A phenylalanine on one of the target's helices was the most distinctive feature of this site, its ring surrounded by side chains from the starting nanobody. The target was a carboxymuconolactone decarboxylase-like domain-containing protein from Alphaproteobacteria. Every structure and binding outcome here came from prediction, and none was measured.

Target sequence: MVAVDLGRYILKFSYGDVFSTPGLDIKSRELASVAALTARGTMAHEMPLKVHVQGALNTGATRQEVSEAILHMLPYAGFSRVQSAMALAGEVFSQQ

Starting nanobody: EVQLVESGGGLVQAGGSLRLSCVASGIIVEKELLAWYRQPPGNERDWVATIYKDRTEEADSVKGRFTVSRDNAKNTLYLQMNSLEPEDTATYYCWDVLKLIWGQGTLVTVSS

Predicted structure:
Amino acid sequence: MVAVDLGRYILKFSYGDVFSTPGLDIKSRELASVAALTARGTMAHEMPLKVHVQGALNTGATRQEVSEAILHMLPYAGFSRVQSAMALAGEVFSQQ
Amino acid sequence: EVQLVESGGGLVQAGGSLRLSCVASGIIVEKELLAWYRQPPGNERDWVATIYKDRTEEADSVKGRFTVSRDNAKNTLYLQMNSLEPEDTATYYCWDVLKLIWGQGTLVTVSS
């Protein structure tokens, strides 16, 4: 819990102007972050993905919306990265 | 209720073959993102193979030896395992990736 919150805090501190532009709502930003981190790969970066999955849920995304954002990366990142991200998302879902 | 039930595991000598089955209920396997994983004794689960629509992919460690497939009429996922090695010894699981549903697993033991 504390580590997840700290990760979000550090990111918002460093990139707050990007996160606060007026055209994109916070739920959409969280889902975009989940998608980007899925495509990048999660081996070295498990906590950032989990932070943004939790952020998406906290801002109104459903489990289905999170899962489909991850699946959407299949054409760009392949099965392995999608599967790994889904496993991590599942850990976050089980903690709700 | 979604259920996945694996079968076909057993003891086999190195160089042998097995075919694993995963019978599904509560989903239509033709439409699902389905994967085989394996867990060697005392280790984490490792990806083996995935099928989605008309696409399949096998992990590098098993490519050319293992083939994932499905029979839509029987609503069943298969893993054909050839040229088995002792390192293939594991409990094999099928996984519905997006629904996060795992089967109970089937044990494969490959003797040297």
């Amino acid at each position: 819990m504390v580590a997840v919150d700290l990760g979000r805090y550090i990111l918002k501190f460093s990139y707050g102007d990007v996160f606060s532009t007026p055209g994109l709502d916070i739920k959409s930003r969280e889902l975009a972050s989940v998608a980007a981190l899925t495509a990048r790969g999660t081996m070295a970066h498990e906590m950032p993905l989990k932070v943004h999955v939790q952020g998406a849920l906290n801002t109104g995304a459903t489990r289905q919306e999170v899962s489909e954002a991850i699946l959407h990366m299949l054409p760009y990142a392949g099965f392995s990265r999608v599967q790994s991200a889904m496993a991590l998302a599942g850990e976050v879902f089980s903690q709700q | 209720e979604v259920q996945l039930v694996e079968s076909g595991g057993g003891l086999v000598q190195a160089g042998g073959s097995l075919r694993l089955s995963c019978v599904a209920s509560g989903i239509i396997v033709e439409k699902e993102l389905l994967a085989w994983y394996r867990q060697p004794p005392g280790n984490e689960r490792d990806w083996v193979a995935t099928i989605y629509k008309d696409r399949t992919e096998e992990a590098d460690s098993v490519k050319g030896r293992f083939t994932v497939s499905r029979d839509n009429a029987k609503n069943t996922l298969y893993l054909q395992m050839n040229s088995l090695e002792p390192e293939d010894t594991a409990t094999y699981y099928c996984w519905d990736v997006l629904k996060l549903i795992w089967g109970q697993g089937t044990l494969v033991t490959v003797s040297s």

Numbering runs sequentially along each chain and follows no antibody scheme. The target's phenylalanine, F79, met the binder's L33 in CDR1 and T50, Y52, R55 and E57 in CDR2. Nearby, target Q83 formed hydrogen bonds with binder T50 and framework residue Y37. In CDR3, W95, V97, L98 and L100 together covered target L71, Q83, M86, A87, G90 and F93. All mutations were made in the binder, each candidate starting from the best design so far.

## Candidate 1: T50K

T50K appeared highly detrimental to predicted binding. In CDR2, T50 had rested against target F79 and Q83 while hydrogen-bonding to the latter. With lysine, no reliable complex was modelled. A long, charged side chain probably could not fit where a short hydroxyl-bearing one had sat, so threonine stayed.

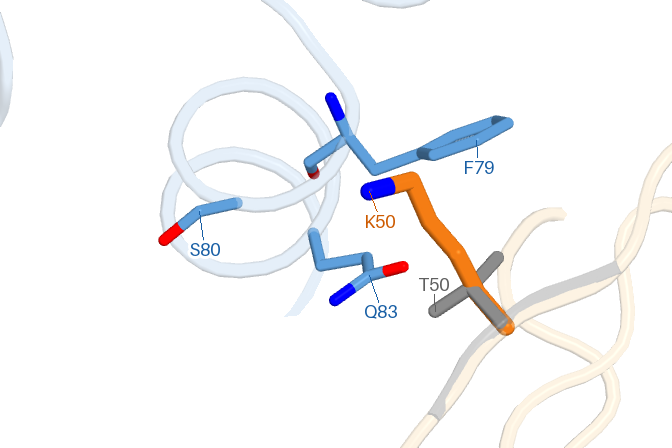
T50K laid onto the earlier design's pose, with the old side chain gray, the new one orange, and target F79, S80 and Q83 blue. These views use one predicted model apiece and draw its polar contacts as dashes; some don't hold up in repeat predictions, and the text doesn't count them.

## Candidate 2: I28A

Introduced into the binder, I28A gave an improved predicted affinity. Neither isoleucine nor alanine at this CDR1 position touched the target consistently, so the contacts did not explain the gain. An indirect effect on the loop's shape was one possibility. The mutation was carried forward.

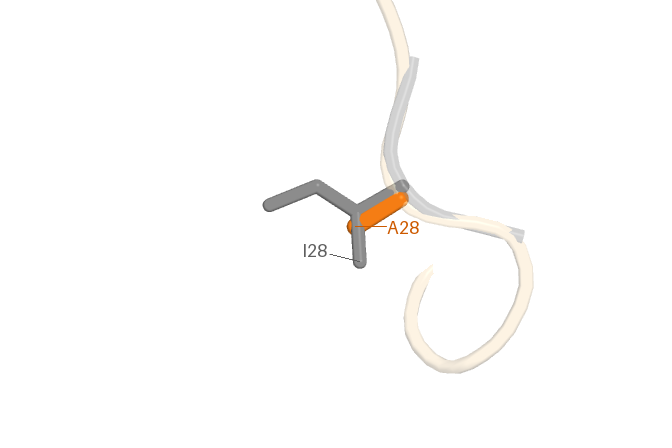
I28A, with no target residue close enough to be drawn.

## Candidate 3: E57M

In silico, the E57M variant's affinity declined sharply relative to the best design so far. E57, in CDR2, had lain against target F79. Methionine ordinarily makes a good partner for an aromatic ring, yet the variant had no dependable binding pose. Glutamate may have contributed something beyond its nonpolar contact, and it was retained.

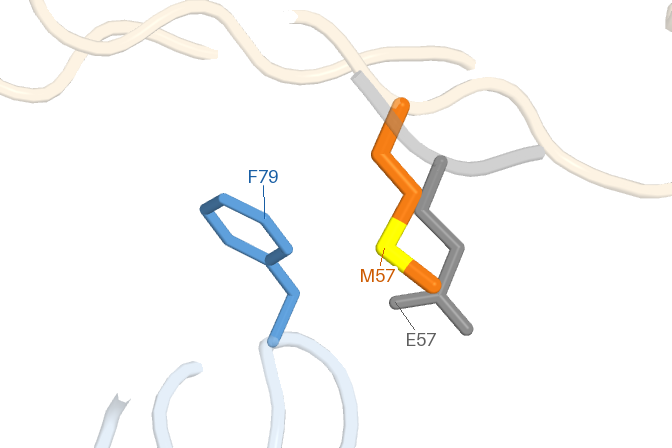
E57M beside target F79.

## Candidate 4: L98G

Against the best design so far, the L98G variant lost on predicted affinity. From CDR3, leucine had nestled against target L71 and M86, whereas glycine only grazed those residues and S67. Removing the side chain likely left a hydrophobic patch poorly covered, and may also have loosened the loop. L98 was kept.

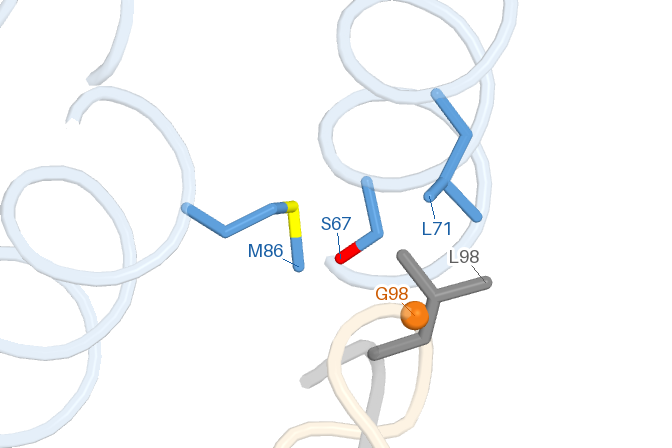
L98G near target S67, L71 and M86.

## Candidate 5: T50Y

When T50Y was applied to the binder, predicted binding went down steeply. Threonine's fit against target F79 and its hydrogen bond to Q83 gave way to an uncertain pose. Tyrosine also has a hydroxyl, but carries it at the far end of a bulky ring. Together with the lysine result, this suggested that position 50 had little spare room.

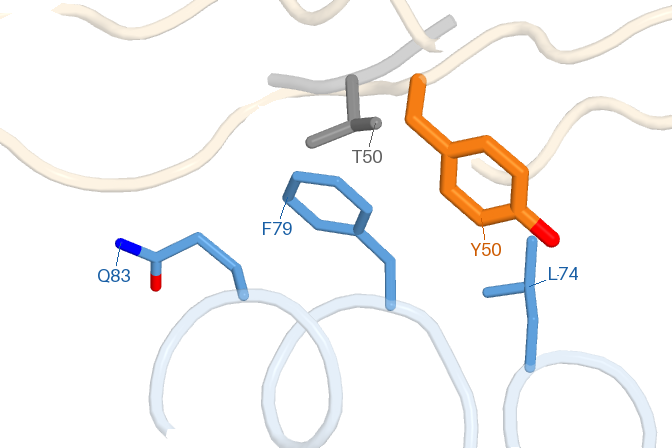
T50Y among target L74, F79 and Q83.

## Candidate 6: T50F/L98V/L100F

The combination T50F/L98V/L100F appeared very damaging to predicted binding, and no credible complex emerged. It placed another ring at position 50, shortened the side chain facing target L71 and M86, and enlarged the CDR3 leucine that met M86, G90 and F93. Earlier results made T50F a suspect, but the mutations could not be judged separately. None was kept.

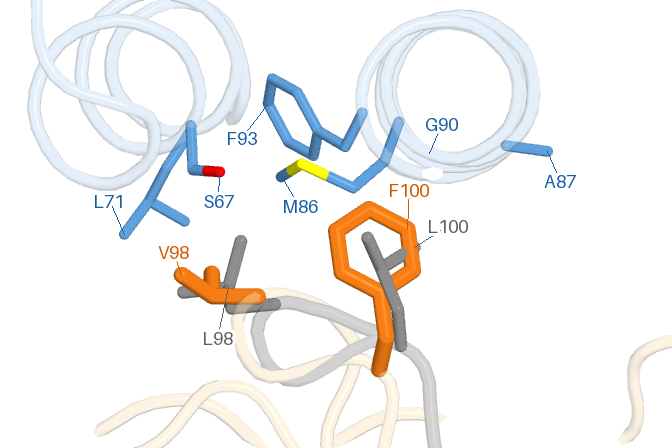
L98V and L100F with target S67, L71, M86, A87, G90 and F93.

## Candidate 7: R55M

Once introduced, R55M gave a higher computed affinity. The CDR2 arginine had leaned on target F79, and methionine did the same. With the partner unchanged, the benefit may have come from chemistry: methionine offers a flexible, nonpolar surface to the ring without bringing a charge that prefers water. The new best design so far carried I28A/R55M.

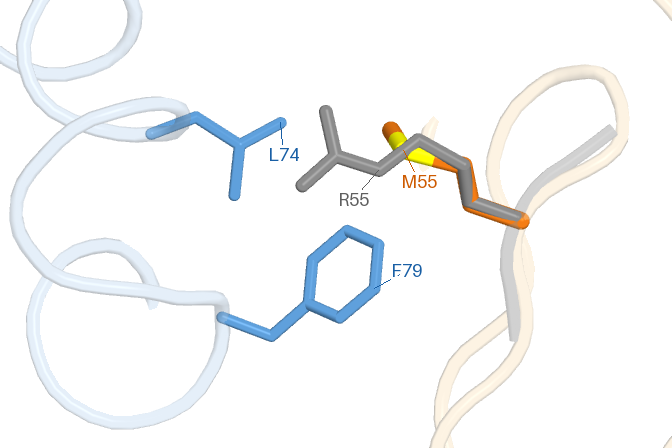
R55M beside target L74 and F79.

## Candidate 8: E57G

The E57G variant's computed affinity fell far below that of the best design so far. Glycine had no side chain to replace glutamate's contact with target F79, and the binder could not be placed reliably. Since methionine had also fared badly, lost bulk alone was an incomplete explanation. The carboxylate may have mattered, although no polar partner on the target was identified.

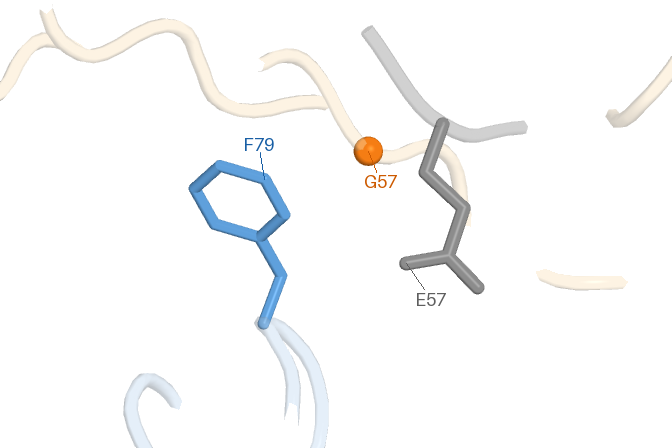
E57G next to target F79.

## Candidate 9: L100W

Against the best design so far, the L100W variant lost heavily on predicted affinity. L100 had settled against target M86, G90 and F93, while the tryptophan variant found no convincing pose. A glycine in a helix leaves a shallow hollow that a neighbouring side chain can fill. Leucine seemingly matched the one at G90, and the large, rigid indole probably did not.

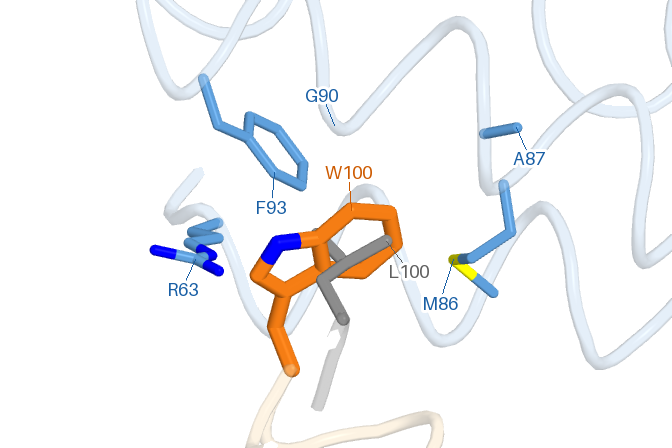
L100W with target R63, M86, A87, G90 and F93.

## Candidate 10: L33N/Y52D/L100F

With L33N/Y52D/L100F applied, predicted binding dropped a long way. L33 had touched target F79, Y52 had covered L74 and F79, and L100 had sat by M86, G90 and F93. The variant's pose was unresolved. Putting an amide and an acid against a hydrophobic surface was plausibly costly, but that effect could not be separated from the new ring at position 100.

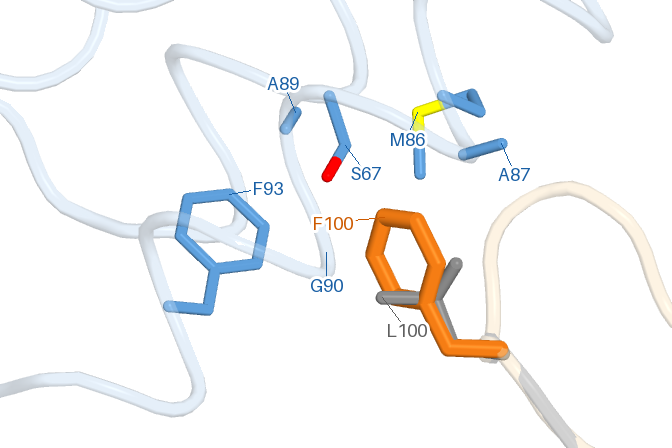
L100F laid onto the earlier design's pose, near target S67, M86, A87, A89, G90 and F93.

## Candidate 11: T56G/W95Y/L100E

T56G/W95Y/L100E appeared severely detrimental to computed binding, leaving no trustworthy pose. In CDR2, T56 had only brushed target F79, whereas W95 in CDR3 had spread across Q83, M86 and A87. Tyrosine offered a smaller ring there, and glutamate brought a charge to the nonpolar patch that L100 had occupied. Either could have hurt, as could a more flexible CDR2, and the set was discarded.

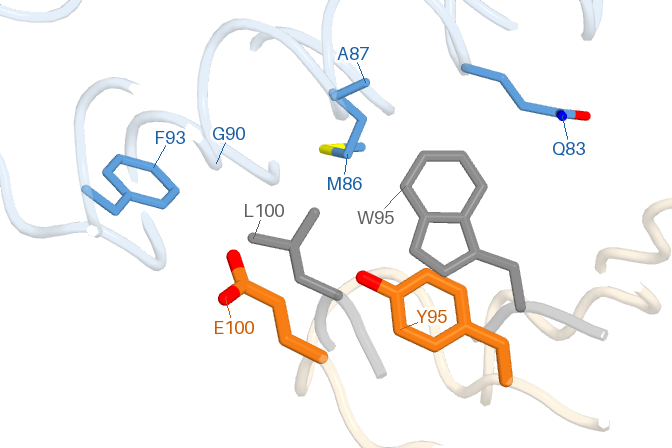
W95Y and L100E with target Q83, M86, A87, G90 and F93.

## Candidate 12: L98Q

Introduced into the binder, L98Q left predicted affinity badly compromised. Leucine's contacts with target L71 and M86 were replaced by no well-defined interface. Glutamine is roughly leucine's size, so polarity was the likelier problem. Glycine had cost less, which suggested that burying an unpaired amide here was worse than leaving a gap.

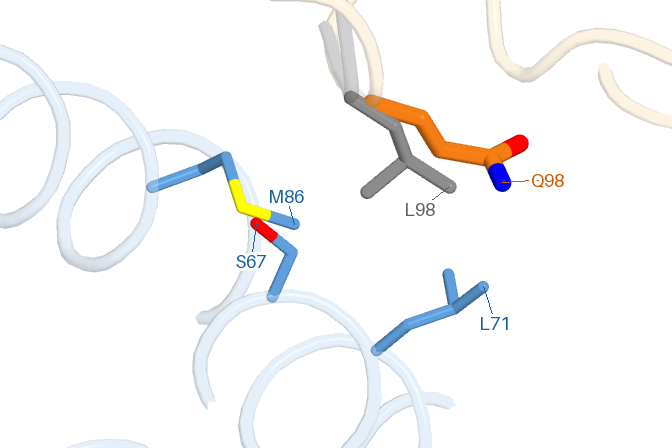
L98Q near target S67, L71 and M86.

## Candidate 13: L33W/Y52F/L100Y

In silico, the L33W/Y52F/L100Y variant's affinity declined greatly relative to the best design so far. It nevertheless had a defined interface. Where L33 had met target F79, W33 also reached L71, V82, Q83 and M86, and hydrogen-bonded to Q83. F52 kept tyrosine's contacts with L74 and F79. Y100 kept leucine's partners and added a hydrogen bond to target S67.

Elsewhere, the binder's framework W47 came against F79, but V97 lost touch with Q83 and L98 with L71. The larger rings may have displaced CDR3, though the contacts did not clearly account for so large a decline. A more extensive set of contacts had not made a better design, and all three mutations were dropped.

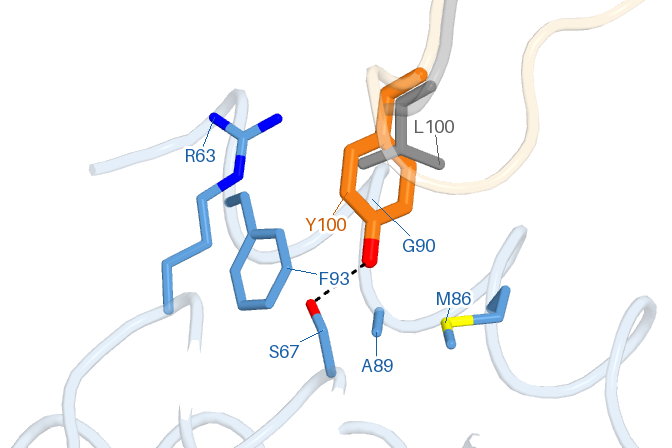
L100Y with target R63, S67, M86, A89, G90 and F93.

## Candidate 14: T50S/K53R/K99E

Against the best design so far, the T50S/K53R/K99E variant won on predicted affinity. S50 preserved the contact with target F79 and the hydrogen bond to Q83, while giving up threonine's packing against Q83. Positions 53 in CDR2 and 99 in CDR3 had no consistent target contact before or after.

Binder Y52 now reached target L71 and M55 reached L74, while W95 drew away from M86. Losing a methyl group may have let CDR2 settle closer, but no variant separated this from the other two mutations. All three were carried forward.

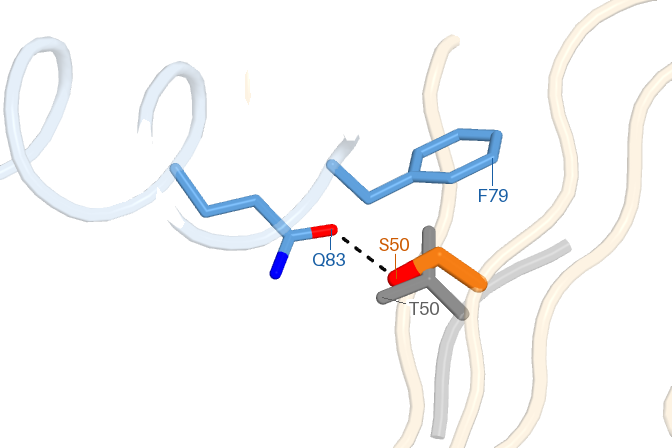
T50S beside target F79 and Q83.

## Candidate 15: L33R

When L33R was applied, predicted binding went down drastically. By this stage L33 lay against both target F79 and Q83, and with arginine no secure pose was found. A long, charged side chain was probably hard to accommodate against the ring, with no acidic residue among leucine's partners to compensate. Leucine remained.

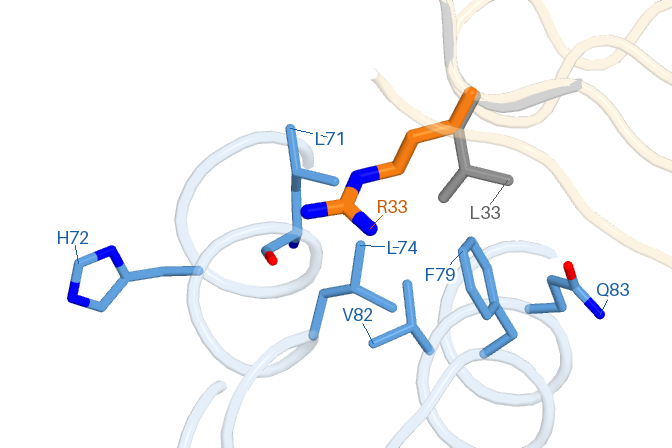
L33R laid onto the earlier design's pose, among target L71, H72, L74, F79, V82 and Q83.

## Candidate 16: S50F/M55L/L100F

S50F/M55L/L100F appeared strongly unfavorable for predicted binding, and the modelled complex was unreliable. It removed the hydroxyl bonded to target Q83, put a branched side chain where methionine had met L74 and F79, and set a ring against M86, G90 and F93. Bulk at positions 50 and 100 had accompanied losses before, so this result said little about M55L itself. The set was not kept.

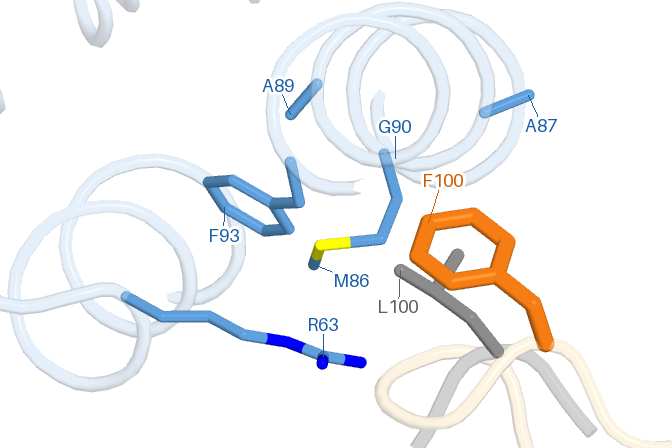
L100F with target R63, M86, A87, A89, G90 and F93.

## What the target wanted

The overall best was candidate 14, carrying I28A/T50S/K53R/R55M/K99E. Its predicted binding was far better than the starting nanobody's, and its interface was modelled with confidence.

Final sequence: EVQLVESGGGLVQAGGSLRLSCVASGIAVEKELLAWYRQPPGNERDWVASIYRDMTEEADSVKGRFTVSRDNAKNTLYLQMNSLEPEDTATYYCWDVLELIWGQGTLVTVSS

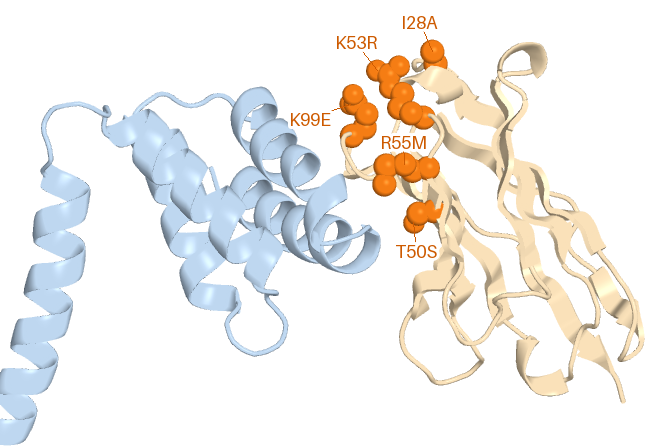
The whole final complex, with the target pale blue, the binder pale orange, and side chains that differ from the start as orange spheres.

The predictions favored a close-fitting, mostly nonpolar collar around target F79, formed by binder L33, W47, Y52 and M55 and extending to target L71 and L74. Methionine was preferred to arginine at position 55. Glutamate at 57 was the charged exception, outperforming both replacements for reasons the contacts left unclear. Target Q83 was the polar anchor, hydrogen-bonded by Y37 and by a small hydroxyl side chain, serine or threonine, at position 50.

In CDR3, the favored arrangement kept W95 and V97 over target Q83, M86 and A87, with leucine at 98 against L71 and leucine at 100 against M86, G90 and F93. Away from the interface, A28 was beneficial, while R53 and E99 were supported only in combination with S50.

The predictions argued against large side chains at 50, arginine at 33, glycine or glutamine at 98, and tryptophan at 100. Other rings or a charge at 100 appeared only in losing combinations. Overall, they favored side chains that fitted the available space over bigger ones that reached more of the target.